A binder at this site on a bacterial BFN domain-containing protein faces a mixed chemical problem. The target's helices, strands and loops present greasy and aromatic side chains among charged ones, so a partner must cover nonpolar surface without stranding charges away from water.

Target sequence: MESKDFVEAREVYIKTDRIQGNMVVLKESENDTHYFLMFVGDAEITAIAKEKGLVEPKRPLTHDLYISILNRSGVVIERVEIFAMQENTYYAKIYVRIQGEEAVFDSRPSDAVALALHQKCPIMVSKKLLRRELSPEEIQEYEMIVRTVKF

Starting design, a 63-residue minibinder: SEEEFKRKALAAMEVLREMVEKKTAGKPPEEKELIKERARKEAVYIIADIRDGKPPDFADFNQ

Folding the sequences together gives this model.
């Protein structure tokens, strides 16, 4: 039943914006109107960008180092899941196999995505966490509601 | 119902306003305005979730 509550994110996009900061977008397919969005720091977006071949850091990133250790130790990352939001925080799990035995680790979603891109393993996202694209009319309507609140 | 949507949307906006006050406390004016602009953009999607019958999701702003 857990697989029915998840989609596999086959598309990973990154976007940097001076106002909104660093964004990572996960979609099942390029044309999907539903997506997962997270905001990440500079180190996290760099790790993901490196795994997408968009940047070439001169020194190993932190995740490069521990992946090297894992590979030499025979640990296989089989999939990652972004599965919940609690207290305004997203939660992820990394499913690994260590010498034939399954183990599951808690992870930040940004780290899980970087690892999954490196290992080319599935990234699963709970359907409950997906946003949908908004029409221009919806955006305009909701912006008017936002204007009633002073920040 | 439309009444329920508006009530929930306004309640969520008040929660967001409180989060913005906490995040901006003691910050330079330029940084305060960036935080506020980000909150306004995120608020649209929080309202959309409520329209769709979903609980408001503040995780992206509160990261």
């Amino acid at each position: 039943m857990e697989s029915k509550d998840f989609v596999e994110a086959r598309e990973v996009y990154i976007k940097t914006d001076r106002i909104q900061g660093n964004m990572v977008v996960l979609k099942e397919s390029e044309n999907d109107t539903h997506y997962f969005l997270m905001f990440v720091g500079d180190a996290e977006i760099t790790a993901i960008a490196k795994e997408k071949g968009l940047v070439e850091p001169k020194r190993p990133l932190t995740h490069d180092l521990y992946i090297s250790i894992l590979n030499r130790s025979g640990v296989v990352i089989e999939r990652v899941e972004i599965f919940a939001m609690q207290e305004n925080t997203y939660y992820a799990k990394i499913y690994v196999r260590i010498q034939g035995e399954e183990a599951v680790f808690d992870s930040r979603p940004s780290d899980a995505v970087a690892l999954a891109l490196h290992q080319k393993c599935p990234i699963m996202v709970s359907k409950k966490l997906l946003r949908r694209e908004l029409s221009p009319e919806e955006i305009q309507e909701y912006e008017m509601i936002v204007r009633t609140v002073k920040f | 119902s439309e009444e329920e949507f508006k009530r929930k949307a306004l309640a969520a906006m008040e929660v967001l306003r409180e989060m913005v006050e906490k995040k901006t406390a003691g910050k330079p004016p330029e940084e305060k305005e960036l935080i506020k602009e980000r909150a306004r953009k995120e608020a649209v999607y929080i309202i959309a979730d409520i329209r769709d019958g979903k609980p408001p999701d503040f995780a992206d702003f509160n990261q």

Every structure and verdict here comes from computation, not from a binding experiment. Each mutant carries replacements in the binder and is compared with the reference, the best design up to that point.

## Mutant 1: positions 10 and 38

Q: What do Leu10Ile in helix 1 and Arg38Tyr in helix 2 do together?

A: The mutant ranks lower, so the starting design remains the reference. Arg38 lies against target Gln20 and Phe39, whereas tyrosine finds no lasting partner. Position 10 only grazes the target either way. Helix 1 gains contacts, but binder Lys36 loses its hydrogen bond to the target's Phe151 backbone. Losing arginine may be the cause, though the pair does not isolate it.

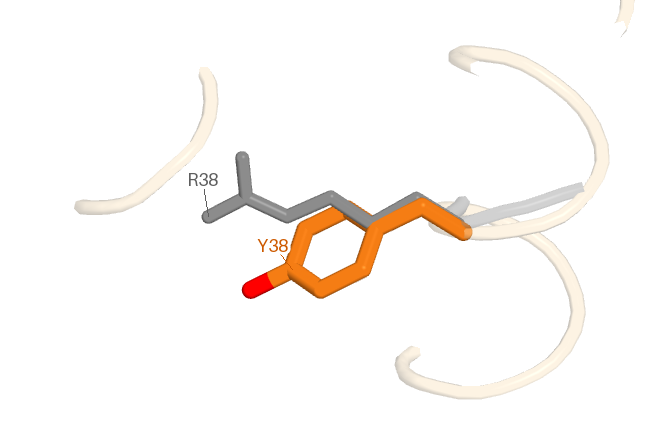
Arg38Tyr, with the old binder overlaid on the new pose: old side chains are gray, new ones orange and target residues blue, though none is near enough to draw here. Each close-up shows one of several predicted models, with close polar atoms joined by dashes; only those that persist from model to model count as bonds in the text.

## Mutant 2: position 43

Q: How does Ala43Trp in helix 2 fare?

A: It is predicted to bind far worse and is dropped. Alanine's methyl group rests on target Val146. Tryptophan reaches target Phe151 as well, but helix 1 loses contacts with target Tyr142 and Val149. The bulky indole probably crowds a tight space and disturbs nearby packing.

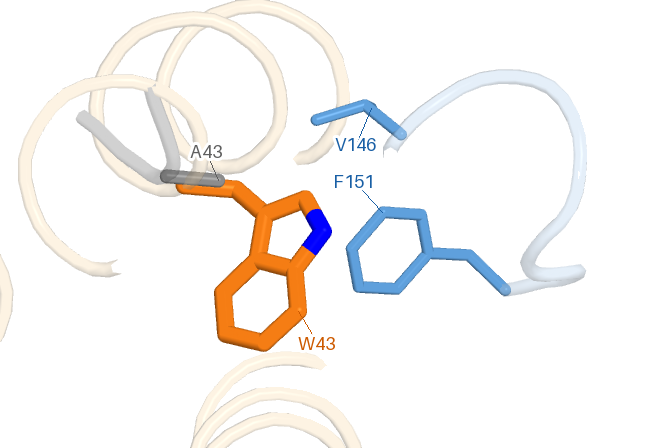
Ala43Trp with target Val146 and Phe151.

## Mutant 3: positions 5 and 51

Q: What follows from Phe5Ile in helix 1 with Arg51Tyr in helix 2?

A: The pair is predicted to be harmless, and the reference stays. Ile5 gives up the phenyl ring's contacts with target Tyr142 and Ile145. Tyr51 touches both, while forfeiting arginine's salt bridge to target Glu141. One ring may be standing in for the other.

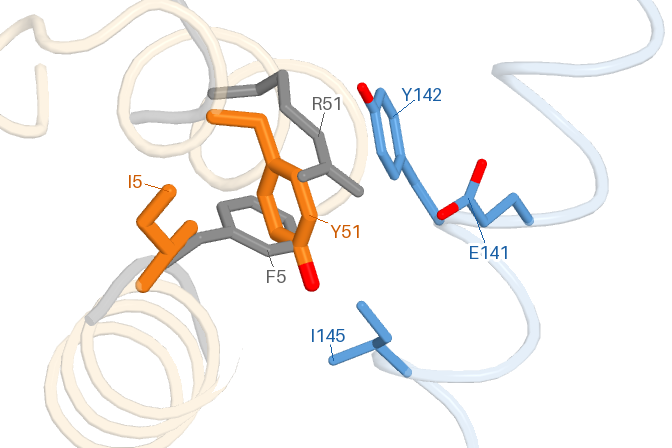
Arg51Tyr and Phe5Ile with target Glu141, Tyr142 and Ile145.

## Mutant 4: position 58

Q: What is the effect of Phe58Tyr in helix 3?

A: The ranking hardly moves, and Phe58 is retained. Phenylalanine leans on target Asn88, which tyrosine only brushes. The added hydroxyl appears to offer nothing useful.

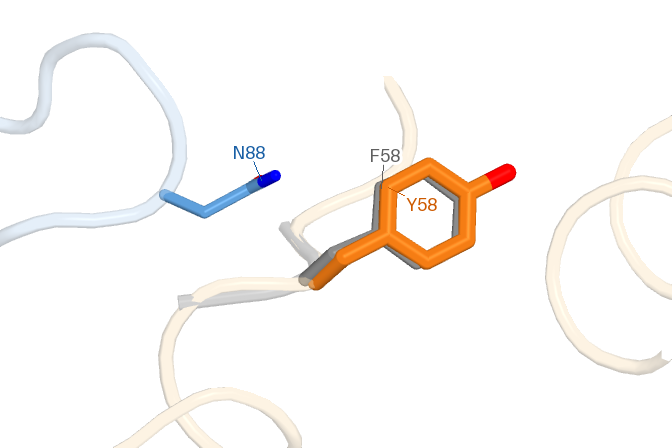
Phe58Tyr with target Asn88.

## Mutant 5: positions 11 and 62

Q: How do Ala11Pro in helix 1 and Asn62Leu in helix 3 compare with the reference?

A: They rank about level with it and are not kept. Position 11 has no stable target contact, and leucine meets target Asn88 as asparagine does. Proline can distort a helix, which might explain why helix 1 loses contacts with target Tyr142 and Val149. Mutant 2 loses these too, so they seem insufficient to explain its fall.

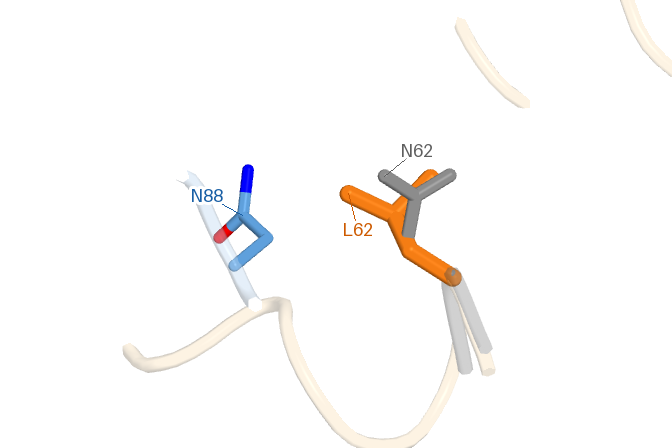
Asn62Leu with target Asn88.

## Mutant 6: positions 38 and 47

Q: What happens with Arg38Ile and Ile47Leu, both in helix 2?

A: The combination is expected to reduce affinity and is set aside. Leu47 preserves the contacts with target Tyr142 and Ile145. The shorter Ile38 leaves target Gln20 and Phe39 and merely skims target Ile19. Together with mutant 1, this suggests that arginine's reach and polar tip suit the site, although neither mutant changes it alone.

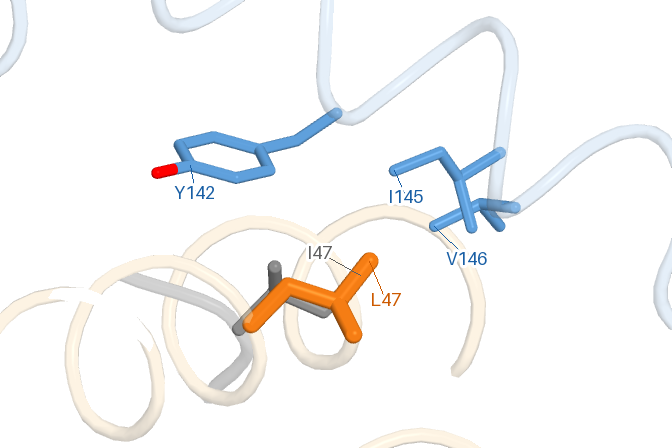
Ile47Leu with target Tyr142, Ile145 and Val146.

## Mutant 7: position 43

Q: Where does Ala43Gly in helix 2 rank?

A: It roughly ties with the reference, which stands. Removing the methyl nearly abolishes this position's contact with target Val146, but binder Met13 now meets that valine and binder Ala39 meets target Phe151. Neighbors seem to accommodate a small gap more readily than extra bulk.

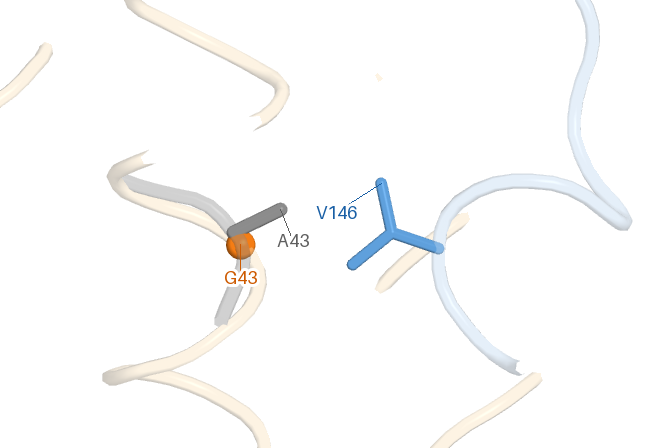
Ala43Gly with target Val146.

## Mutant 8: position 17

Q: What does Arg17Val do in helix 1?

A: Predicted binding is essentially unchanged, so Arg17 stays. Valine keeps the contacts with target Val149 and Phe151 but not Lys150, and binder Gln63 loses its hydrogen bond to the target's Phe39 backbone. Arginine probably contributes more through its hydrocarbon stem than its charge here.

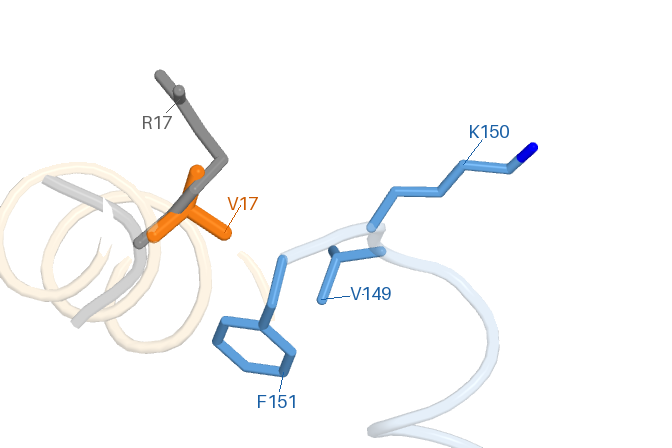
Arg17Val with target Val149, Lys150 and Phe151.

## Mutant 9: position 59

Q: How does Ala59Ile in helix 3 fare?

A: It ranks higher and becomes the reference. Isoleucine retains alanine's contacts with target Asn88, Thr89 and Tyr90, but not Met85. Binder Arg38 gains target Ile19 and binder Ala39 gains target Phe151, while binder Asp60 loses its hydrogen bond and packing with target Tyr90. A larger nonpolar group may cover this surface better in this setting, but these mixed changes give no clear explanation.

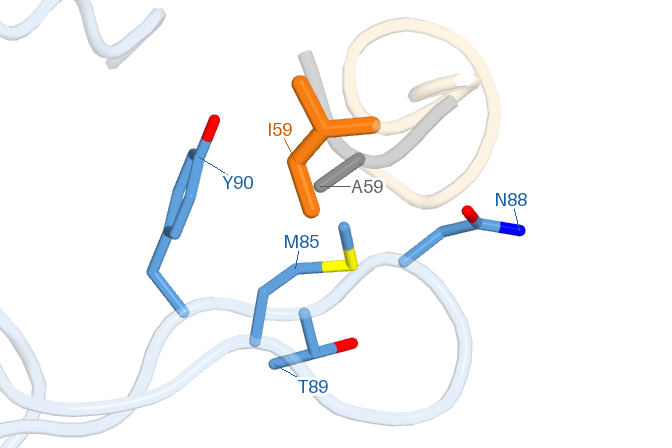
Ala59Ile with target Met85, Asn88, Thr89 and Tyr90.

## Mutant 10: positions 16 and 39

Q: What comes of Leu16Lys in helix 1 with Ala39Met in helix 2?

A: The pair is predicted to be very harmful and is discarded. Both original residues sit against target Phe151. Lys16 still does, bringing a charge toward the ring, while Met39 hardly touches it. The hydrogen bond to that residue's backbone passes from binder Lys36 to Arg40, and binder Glu42 loses its salt bridge to target Arg131. Charge, bulk or both may spoil the ring's nonpolar cradle.

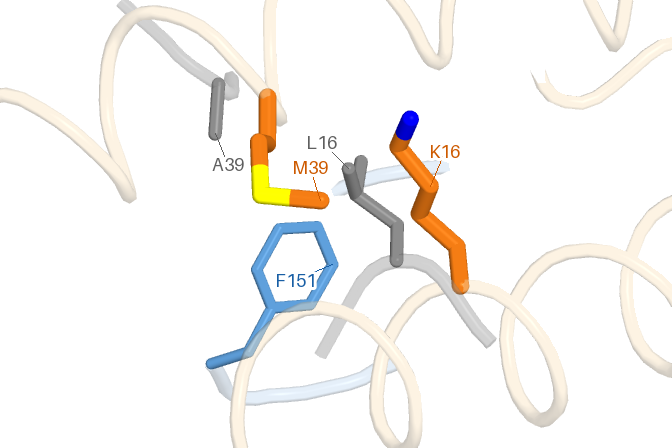
Leu16Lys and Ala39Met with target Phe151.

## Mutant 11: position 43

Q: What does Ala43Gly in helix 2 do with Ile59 present?

A: It is again predicted to be harmless, and Ala43 remains. Contact with target Val146 fades, and binder Ile59 trades target Asn88 and Thr89 for Phe39. The methyl at position 43 looks dispensable in both backgrounds.

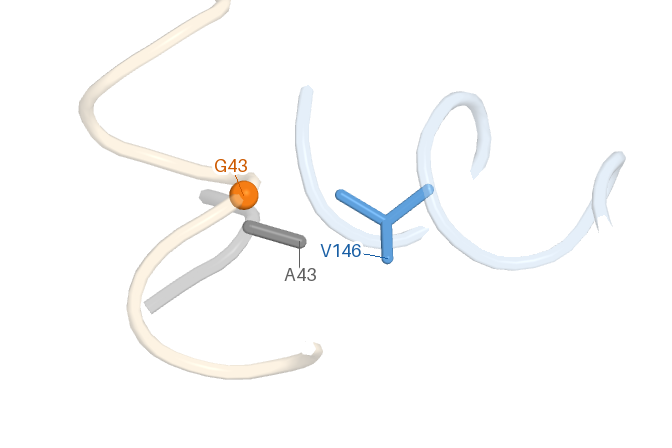
Ala43Gly beside target Val146.

## Mutant 12: positions 57 and 60

Q: What happens with Asp57Asn, in the loop before helix 3, and Asp60Pro, within that helix?

A: The mutant is predicted to bind better, and both replacements join Ile59 in the reference. Asn57 keeps the contact with target Met85 and the hydrogen bond to target Tyr90. Pro60 rests on target Phe39, as aspartate does. With the same partners, the gain may come from placing less charge against nonpolar surface, or from proline stiffening the helix's first turn. Neither replacement can be credited alone.

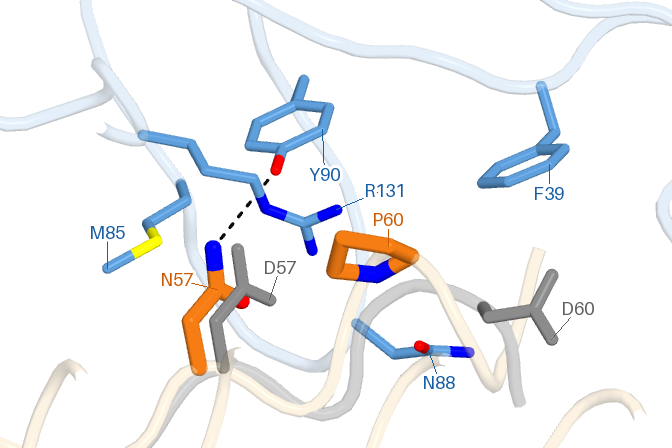
Asp60Pro and Asp57Asn with target Phe39, Met85, Asn88, Tyr90 and Arg131.

## Mutant 13: position 40

Q: What is the effect of Arg40Glu, a charge reversal in helix 2?

A: Little change in affinity is expected, and the reference holds. Glutamate lies along target Val146 and Phe151, as arginine does. Their shared methylene groups probably matter more than the sign of the charge.

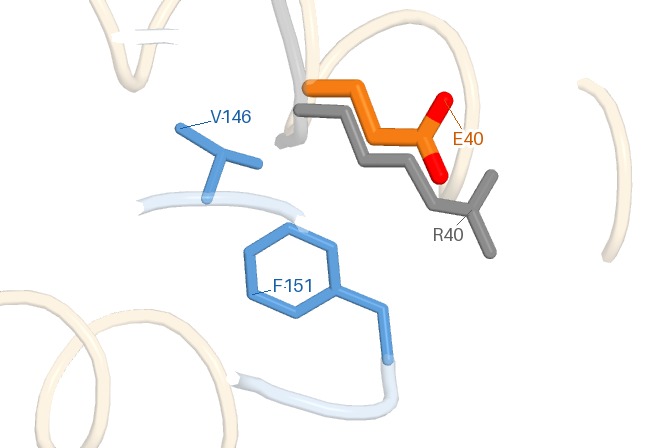
Arg40Glu with target Val146 and Phe151.

## Mutant 14: position 5

Q: Where does Phe5Leu in helix 1 rank?

A: It comes out about even and is not adopted. Leucine loses the ring's contacts with target Tyr142 and Ile145 and only grazes target Glu141. With no compensating ring added, this suggests that Phe5 bears little of the load.

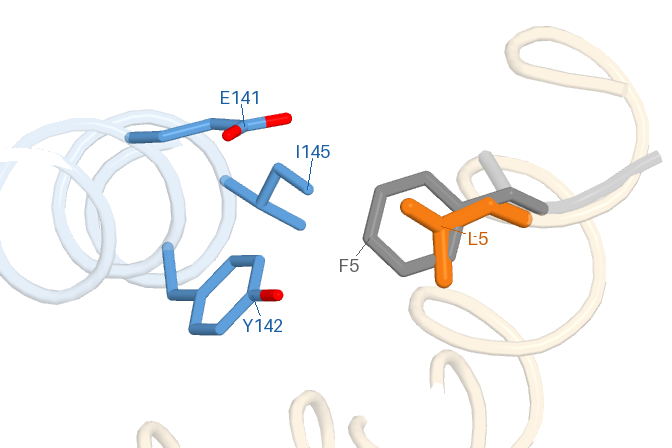
Phe5Leu with target Glu141, Tyr142 and Ile145.

## Mutant 15: position 41

Q: How does Lys41Gln in helix 2 compare?

A: The prediction is neutral, leaving Lys41 in place. Lysine touches target Gln20, whereas glutamine has no consistent partner, and binder Val44 picks up target Leu134. Neither lysine's charge nor its contact appears essential.

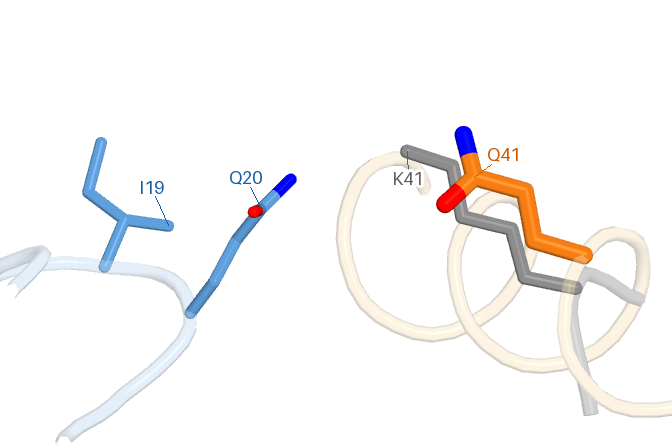
Lys41Gln with target Ile19 and Gln20.

## Mutant 16: position 59

Q: What does Ile59Ala in helix 3 do with Asn57 and Pro60 present?

A: It is expected to enhance affinity, and this mutant becomes the reference. Alanine meets the same target residues, Met85, Asn88 and Tyr90. Binder Phe58 now settles against target Asn88, and binder Asn62 hydrogen-bonds to its backbone. The smaller residue may let helix 3 seat more closely. Since mutant 9 favors isoleucine, the preferred size seems to depend on the neighbors at 57 and 60.

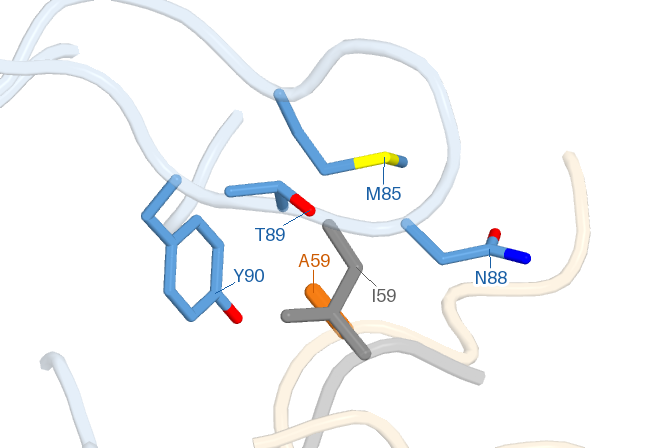
Ile59Ala with target Met85, Asn88, Thr89 and Tyr90.

## Mutant 17: position 58

Q: How does Phe58Tyr fare in this version of helix 3?

A: It ranks much the same, and Phe58 stays. Both rings lie against target Asn88, and the hydroxyl again brings no evident advantage.

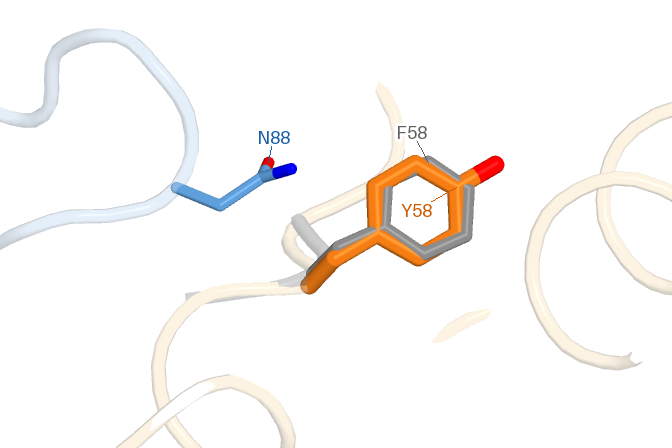
Phe58Tyr beside target Asn88.

## What this target wants

The best design overall is mutant 16, which ranks far higher than the start and differs from it only by Asp57Asn and Asp60Pro.

Its sequence: SEEEFKRKALAAMEVLREMVEKKTAGKPPEEKELIKERARKEAVYIIADIRDGKPPNFAPFNQ

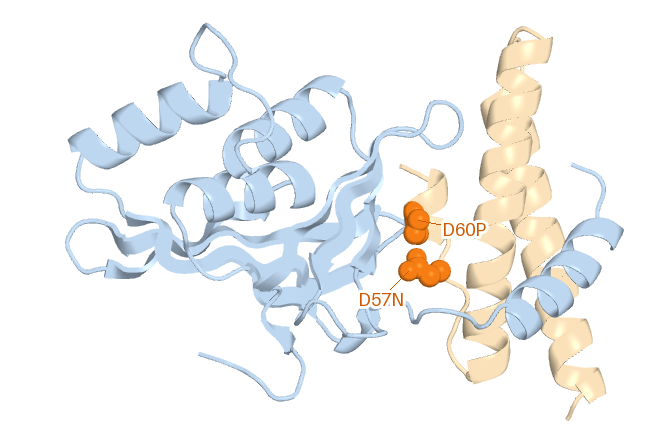
The whole final complex, with the target pale blue, the binder pale orange and the side chains from Asp57Asn and Asp60Pro as orange spheres.

The predictions favor a nonpolar core bordered by polar bonds. Binder Ala43, Val44, Tyr45, Ile47 and Ala48 cover target Leu134, Tyr142, Ile145 and Val146. Binder Leu16, Val20 and the stems of Arg17, Lys36 and Arg40 surround target Phe151, whose backbone hydrogen-bonds with Lys36. Binder Glu42, Arg51 and Asp52 form salt bridges with target Arg131, Glu141 and Arg132, respectively. Many of these positions are never varied, so their importance is inferred from the modelled structure.

Near target Phe39, Met85, Asn88 and Tyr90, the favored binder combination is a neutral hydrogen-bonding residue at 57 with proline at 60 and, in that setting, a small residue at 59. Binder positions 5, 17, 40, 41 and 58 tolerate the alternatives tried.

The predictions argue most directly against bulk at binder position 43, where alanine or glycine fits. Less certainly, because the evidence comes from paired replacements, they favor keeping arginine at 38 and avoiding a charge at 16 combined with a larger side chain at 39.